The starting design is a 65-residue minibinder that finds no reliable modelled position on its target, a zinc ribbon domain-containing protein from Streptomycetaceae. Every structure and binding outcome here is a prediction, with no measurement behind it.

Starting binder: SKVRKILLILEQLKAFYKGLFEFGGLTIEEKDDNAFIVSADGKEVKVETEDAKEILKQARELANQ

Target: MAERGVAAETADGFGRAYRYVGPPELWPGDGGGTGTGRGQPVRTAGEFAAWAEERAERTAAELAEPFTFVVGLGGTLRLAPRRSEHVDCASGELVLSAGEIGFRRSRDGWEVETVGNHSTGYCPDTTSWPAVTAALTLVGLPHPGAFTHAAVFRRCPRCGNCNLVREEHYACAFCDADLPEHWNVDEVALP

A model of the two together, with the target as the first chain:
């Protein structure tokens, strides 16, 4: 039976899901993460407002620096304190995107000031932005329309090391082999 | 050129393990073939390897003295 050409393979309309690929010693284990460091789901404008106002009352400086975020498989934004591990924020689960997100207060409410996909634990591709946009739209948060801090991750097919691509230089820092055009971080290196 | 390559590798490792490598004054000087002086926080050690992970391990231990 012939396949249907280039039909999309996405199961839930958000493209790729990302698994934890970071250091195994940071994995929270089969019991899941603790209650500390787990991402707090934020599904609505009311939930976000409560989350933000609680923190604004406690320390204004905390909202000036980015928070850890993931987008879960259901499209739900989860937020954790800055410097939290993304794998803890996601409770070890797959994500649609992950990185850091910062907010500012304006006269019309809260909005996203900065957002990046620079989780080295999950290494999400820049094409994960639609999942982030969808989650932010459900919460009602205005945003910049793109990652303000975009990270490009590639796994070297020769040596297997993950690379953060800098200045569009697609060469492995470890062994100088060419890095692929497309995201491949969770692929096994060829023999 | 060996030092330059090692520094590029260390920058990649710092990106993926950044909470583990907060120490100041890290410098690496090539001394002999396959021998380096690693300095951190005003201390130094001679390291006889080109393995970037081992060099970083030695630097972290040096910084924790």
């Amino acid at each position: 039976m012939a396949e249907r050409g280039v039909a999309a393979e996405t199961a839930d309309g958000f493209g790729r899901a990302y698994r934890y690929v970071g250091p195994p010693e940071l994995w929270p284990g089969d019991g899941g993460g603790t209650g500390t460091g787990r991402g707090q789901p934020v599904r609505t404008a009311g939930e976000f407002a409560a989350w933000a106002e609680e923190r604004a009352e406690r320390t204004a400086a905390e909202l000036a620096e980015p928070f850890t975020f993931v987008v879960g498989l259901g499209g739900t934004l989860r937020l954790a304190p800055r410097r939290s591990e993304h794998v803890d924020c996601a409770s070890g689960e797959l994500v649609l995107s992950a990185g850091e997100i910062g907010f500012r207060r304006s006269r019309d409410g809260w909005e996203v000031e900065t957002v990046g996909n620079h989780s080295t634990g999950y290494c999400p591709d820049t094409t994960s932005w639609p999942a982030v946009t969808a989650a932010l739209t459900l919460v009602g948060l205005p945003h910049p329309g793109a990652f303000t801090h975009a990270a490009v991750f590639r796994r070297c097919p020769r040596c297997g090391n993950c690379n953060l691509v800098r200045e569009e230089h697609y060469a492995c820092a470890f062994c100088d082999a060419d890095l692929p055009e497309h995201w491949n971080v969770d692929e096994v290196a060829l023999p | 050129s060996k030092v330059r390559k090692i520094l590029l590798i260390l920058e990649q490792l710092k990106a993926f393990y950044k909470g583990l490598f907060e120490f100041g004054g890290l410098t690496i000087e090539e001394k002999d073939d396959n021998a380096f002086i690693v300095s951190a926080d005003g201390k130094e050690v001679k390291v006889e390897t080109e393995d970037a992970k081992e060099i970083l391990k030695q630097a972290r231990e040096l910084a924790n003295q």

Each mutant is made from, and compared with, the best design so far, called the incumbent. Substitutions are always in the binder.

## Mutant 1: V45I

V45 lies in the binder's third strand, with no contacts that can be assigned. What does lengthening it by one carbon, V45I, do?

It brings a large predicted gain, and this mutant becomes the incumbent. The binder now takes a defined position, although I45 makes no consistent contact with the target. Better packing within the binder is possible, but the contacts do not explain the gain.

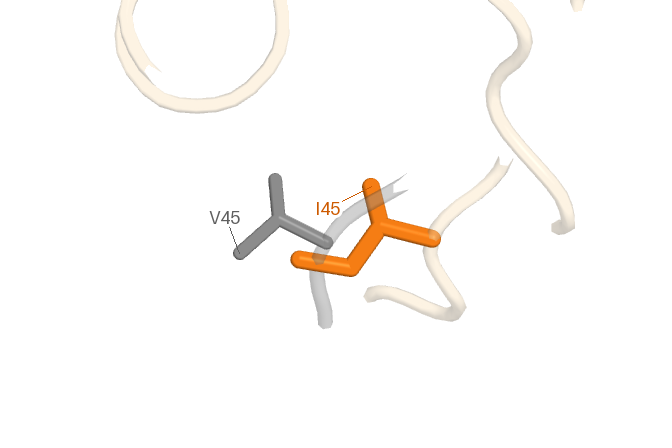
V45I, with the old side chain gray and the new one orange; target residues, blue in close-ups, are too distant to appear here. Only one of the repeated predictions is pictured each time, with dashes for its possible hydrogen bonds; a bond that most other predictions lack is treated as absent in the text.

## Mutant 2: K5R and E11A

In the binder's first helix, K5 forms a salt bridge with target D176, and E11 forms one with target R166. How do K5R and E11A fare together?

Predicted affinity is far lower, and the binder loses its defined position. Alanine cannot pair with R166, while arginine keeps its charge but may fit D176 differently. Either substitution could be responsible.

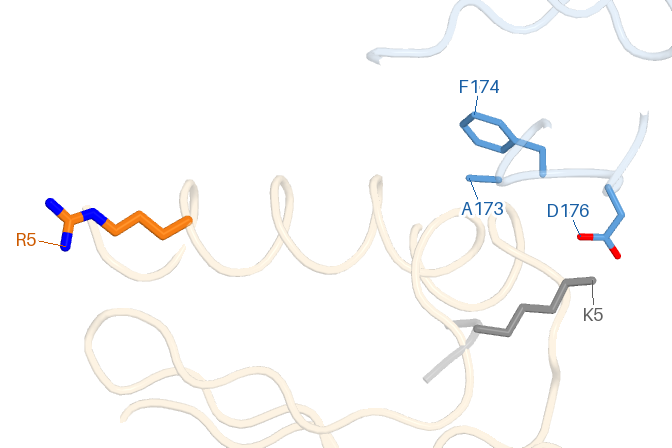
K5R, overlaid on the incumbent's pose, with target A173, F174 and D176.

## Mutant 3: A52I

A52, in the binder's second helix, has no consistent target contact in the incumbent. What follows from A52I?

The substitution is predicted to be strongly deleterious, leaving no reliable placement. No lost contact accounts for this, though a bulkier, beta-branched side chain may suit the helix or its surroundings poorly.

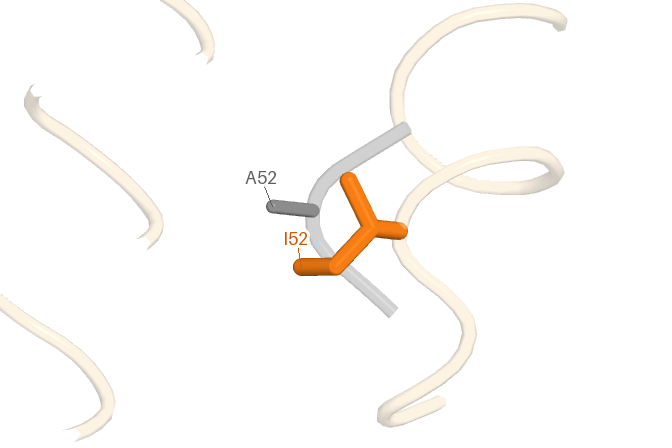
A52I, overlaid on the incumbent's pose, with no target residue near enough to draw.

## Mutant 4: L8Y

L8, in the first helix, only grazes target A173. What happens when L8Y puts an aromatic ring there?

The mutant is far inferior by the score, and its placement becomes uncertain. Tyrosine may be too large for this edge of the interface.

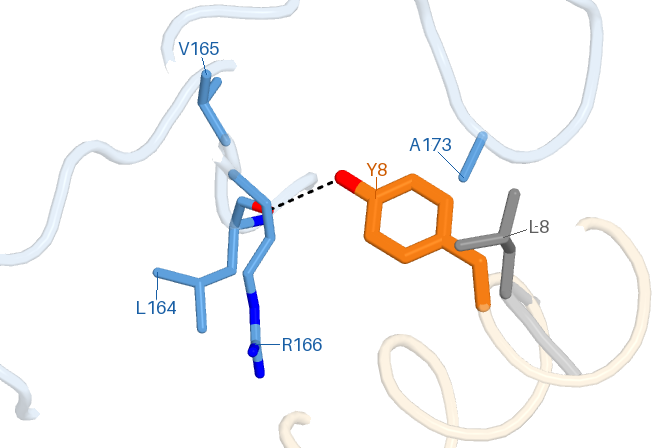
L8Y with target L164, V165, R166 and A173.

## Mutant 5: K14G and A52I

Neither K14 in the first helix nor A52 in the second keeps a contact with the target. What is the effect of combining K14G with A52I?

The result is a large predicted loss, with no settled binding mode. Glycine could loosen the first helix, but A52I was already damaging alone, so the pair says little about position 14.

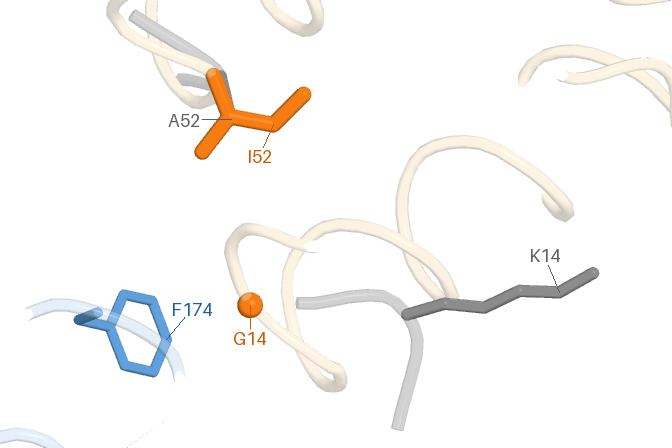
K14G and A52I, overlaid on the incumbent's pose, with target F174.

## Mutant 6: Q12V

Q12, in the first helix, hydrogen-bonds to the backbone of target L164 and rests against A173 and F174. How does Q12V compare?

It is predicted to bind much more weakly and cannot be placed with confidence. Valine is shorter and has no side-chain amide, so it probably gives up both the reach and the hydrogen bond that align the helix with the target's backbone.

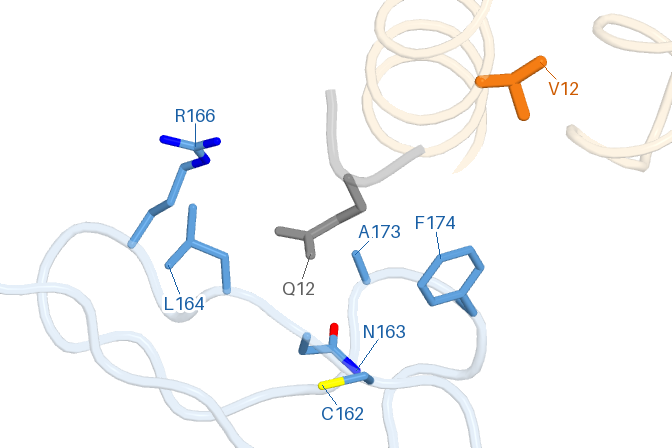
Q12V, overlaid on the incumbent's pose, with target residues including L164, A173 and F174.

## Mutant 7: E11A and F16Y

E11 pairs with target R166, while F16, further along the first helix, nestles against target T120, F153, C162, N163 and L164. What do E11A and F16Y do together?

They produce a large predicted loss and an unresolved binding mode. The salt bridge cannot form, and tyrosine's hydroxyl may be costly to bury. Both mutants containing E11A fare badly, but neither isolates it.

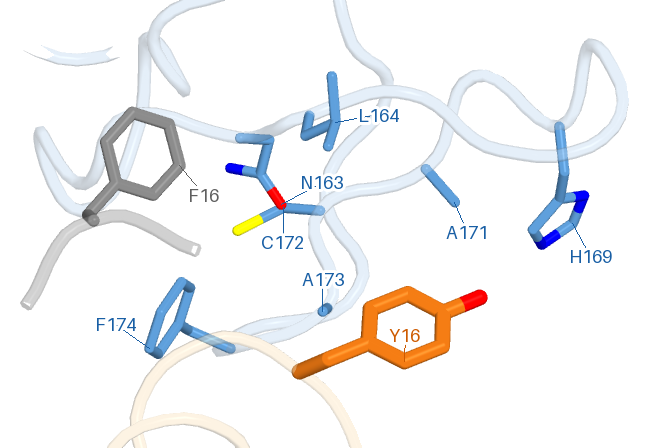
F16Y, overlaid on the incumbent's pose, with target residues including N163, L164, C172 and F174.

## Mutant 8: F16M

The ring of F16 lies against the target patch around F153 and L164. What comes of F16M, which offers a different hydrophobic side chain?

Predicted affinity is much lower, and no dependable arrangement emerges. Hydrophobicity alone seems insufficient: flexible methionine probably covers this patch less well than a flat, rigid ring.

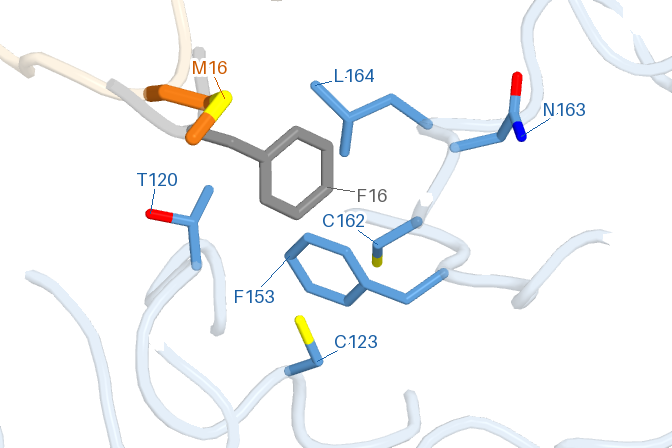
F16M with target T120, C123, F153, C162, N163 and L164.

## Mutant 9: K5R and F16M

K5 pairs with target D176, and F16 occupies the patch around target F153. How does the binder respond to K5R with F16M?

This pair is far inferior by the score, again without a defined position. F16M alone suffices for such a loss. K5R does not rescue it, and its own effect remains unknown.

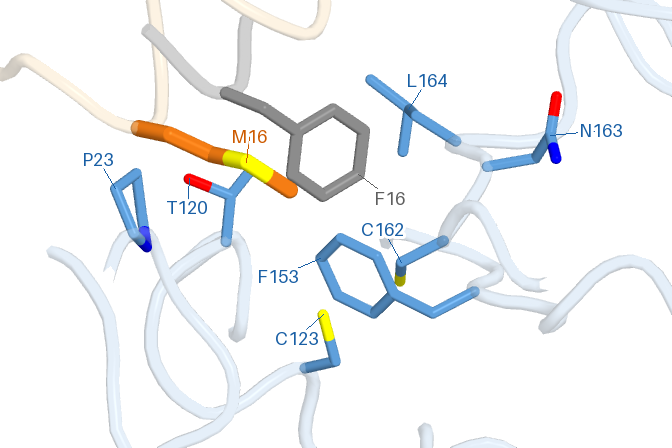
F16M with target residues including P23, T120, F153 and L164.

## Mutant 10: L13F

L13, in the first helix, leans against target F174. What happens when L13F gives that ring an aromatic neighbour?

The mutant is predicted to bind far more weakly, and its position is no longer clear. Aromatic rings need room and a suitable angle to pack together, and phenylalanine may find neither here.

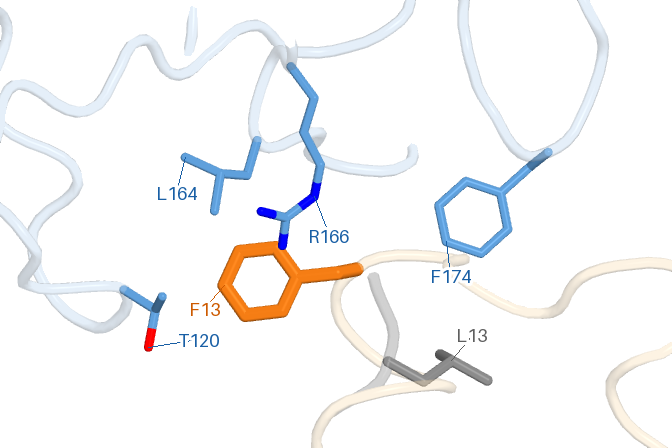
L13F, overlaid on the incumbent's pose, with target T120, L164, R166 and F174.

## Mutant 11: L8D and E50T

L8 brushes target A173, and E50 sits in a binder loop without a lasting target contact. What results from L8D with E50T?

The mutant is predicted to bind much more tightly and becomes the incumbent, carrying both substitutions forward with V45I. D8 still only skims A173, and T50 has no consistent partner.

The contacts change elsewhere. Binder F16 now also reaches target C123, binder K18 and E22 form salt bridges with target E100 and R82 respectively, and binder L13 loses its contact with target F174. A small polar residue may suit position 8 better than leucine or tyrosine and let the helix settle differently, but neither substitution can be credited alone.

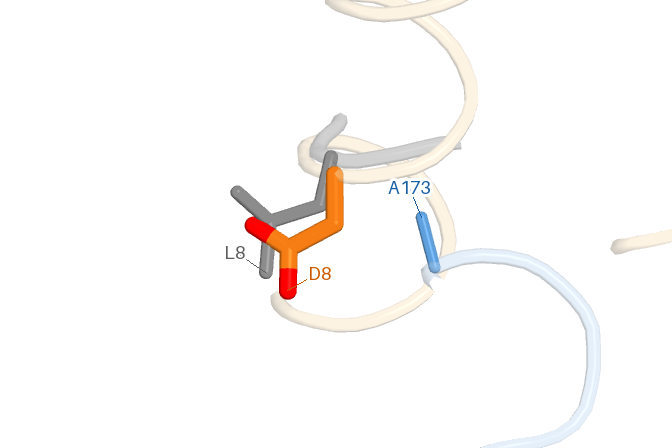
L8D with target A173.

## Mutant 12: R60K

R60, in the second helix, forms a salt bridge with target E25. What does exchanging one positive side chain for another, R60K, do?

It is predicted to be neutral, so the incumbent keeps R60. K60 makes only a glancing contact with E25, which suggests that this salt bridge contributes little.

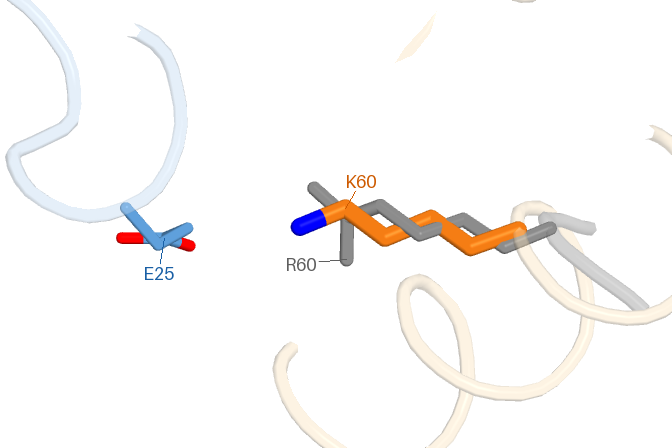
R60K with target E25.

## Mutant 13: F16D and E22Q

F16 now contacts target T120, C123, F153, C162 and N163, while E22, in a binder loop, pairs with target R82. How do F16D and E22Q fare?

They are predicted to be strongly deleterious, and the binder has no trustworthy placement. Aspartate offers a charge to a largely nonpolar patch, and glutamine lacks the charge that complements R82. Both may contribute.

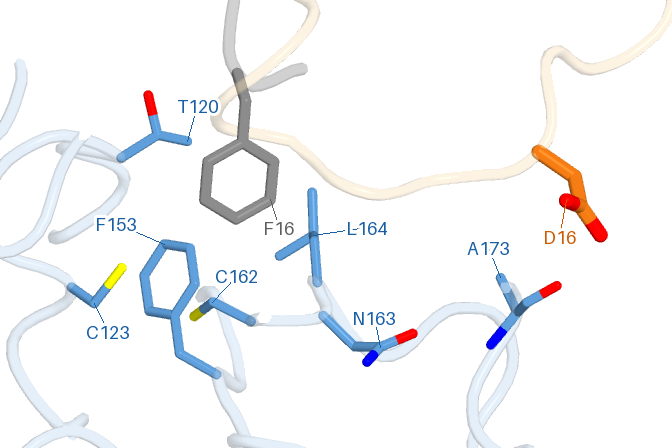
F16D, overlaid on the incumbent's pose, with target residues including T120, C123, F153 and C162.

## Mutant 14: F16S

F16 spans the patch that includes target T120, C123 and F153. What is the effect of F16S alone?

A large predicted loss follows, and the binding mode becomes uncertain. With E22 unchanged, the loss belongs to position 16, where small, polar serine probably leaves the patch uncovered.

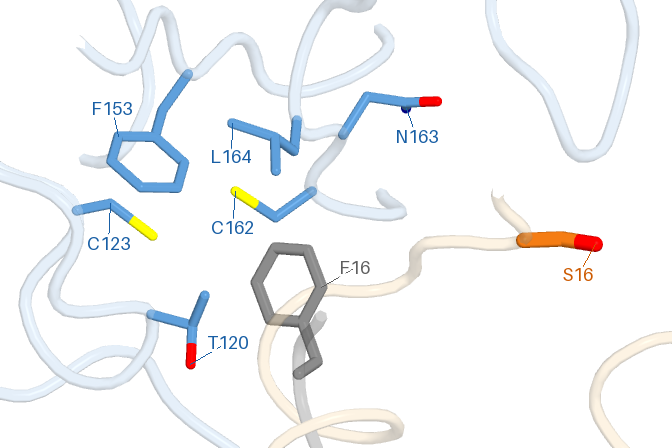
F16S, overlaid on the incumbent's pose, with target T120, C123, F153, C162, N163 and L164.

## Mutant 15: F16E and E22I

F16 covers the same patch, and E22 bridges to target R82. What happens with F16E and E22I together?

Predicted affinity is far lower, and the binder shifts. E16 retains only target T120, while I22 hardly reaches R82. Binder K5 loses its hydrogen bond to the backbone of target A173, and binder Q12 and A52 lose their packing against A173 and F174 respectively.

New contacts do form: binder D8 pairs with target R166, binder Q12 hydrogen-bonds to the backbone of target C162, and binder Y17 meets target L26. They apparently cannot make up for the missing ring and the other lost contacts.

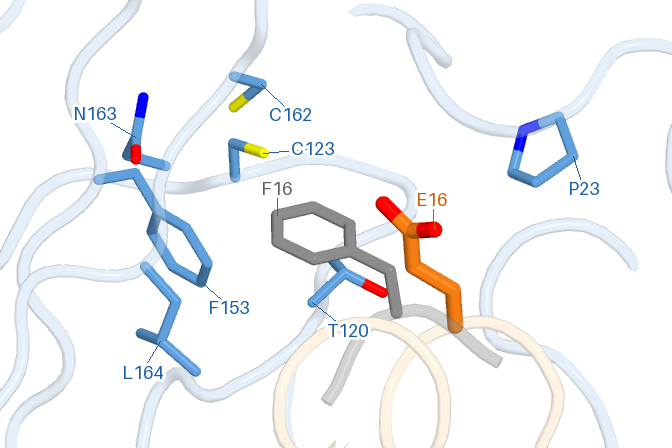
F16E with target residues including P23, T120, F153 and C162.

## Mutant 16: F16M

In the present incumbent, the target partners of F16 include C123 as well as F153 and C162. How does F16M behave in this background?

It is inferior by the score, though the loss is smaller than in the earlier background. The binder stays docked, with M16 contacting target T120, F153, C162, N163 and L164 and making a backbone hydrogen bond to T120. Binder L13 also regains target F174. Methionine misses C123, however, and again seems an incomplete match for the ring's shape.

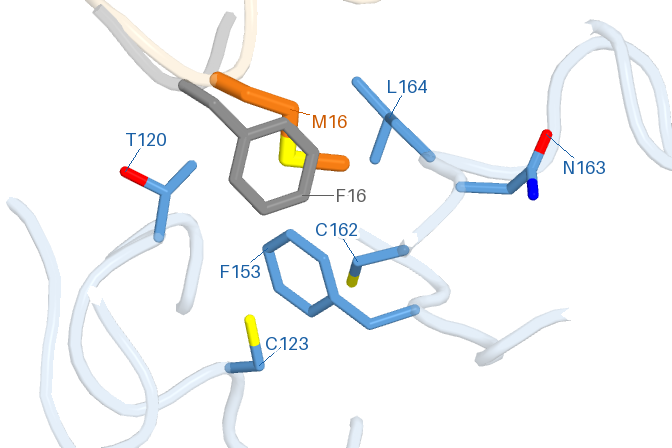
F16M with target T120, C123, F153, C162, N163 and L164.

## Mutant 17: K18T

K18, in the loop after the first helix, forms a salt bridge with target E100. What does K18T change?

Predicted affinity is about the same, and the incumbent stays. T18 just brushes target E85. Binder L13 regains target F174, while binder F16 and F23 lose their packing against target C123 and R82 respectively. The salt bridge appears dispensable, or its loss is offset by the regained contact.

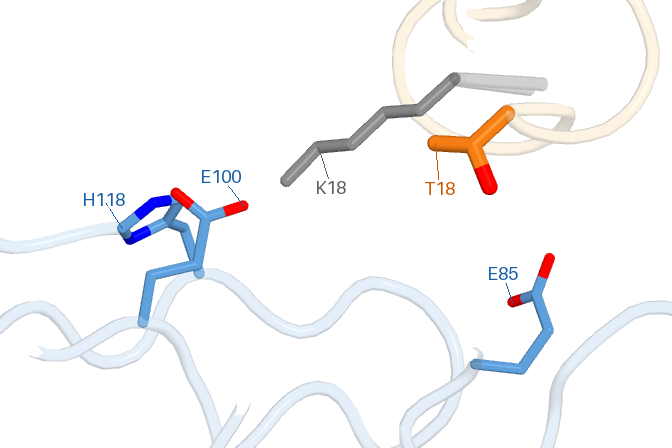
K18T with target E85, E100 and H118.

## What the target asks of a binder

The best design overall is mutant 11, carrying L8D, V45I and E50T. It is far superior to the start by the score, and its interface is confidently predicted.

Final binder: SKVRKILDILEQLKAFYKGLFEFGGLTIEEKDDNAFIVSADGKEIKVETTDAKEILKQARELANQ

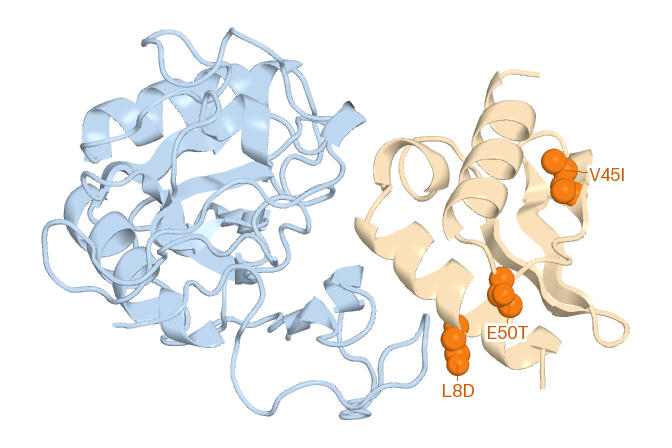
The final complex, with the target pale blue, the binder pale orange and the side chains that differ from the start as orange spheres.

The predictions favor an interface carried by the binder's first helix. The clearest preference is for phenylalanine at position 16, against target T120, C123, F153, C162 and N163. Glutamine at 12 supplies a long polar side chain that bonds to the backbone of target L164. Binder K5 pairs with target D176 and hydrogen-bonds to the backbone of A173 and F174, while binder E11 lies against target R166. Keeping both is prudent, although neither is tested alone.

Binder K5, I9, Q12 and A52 gather around target F174. In the binder's loop, Y17 meets target P23, E22 pairs with R82, and F23 rests against R82 and R83, with their separate contributions untested. The salt bridges from binder K18 and R60 can each be given up with little predicted effect.

The predictions also favor isoleucine at 45 and the pair of aspartate at 8 and threonine at 50, despite their scant contact with the target. They disfavor added bulk at positions 8, 13 and 52, a short nonpolar residue at 12, and flexible, small or charged replacements for the ring at 16.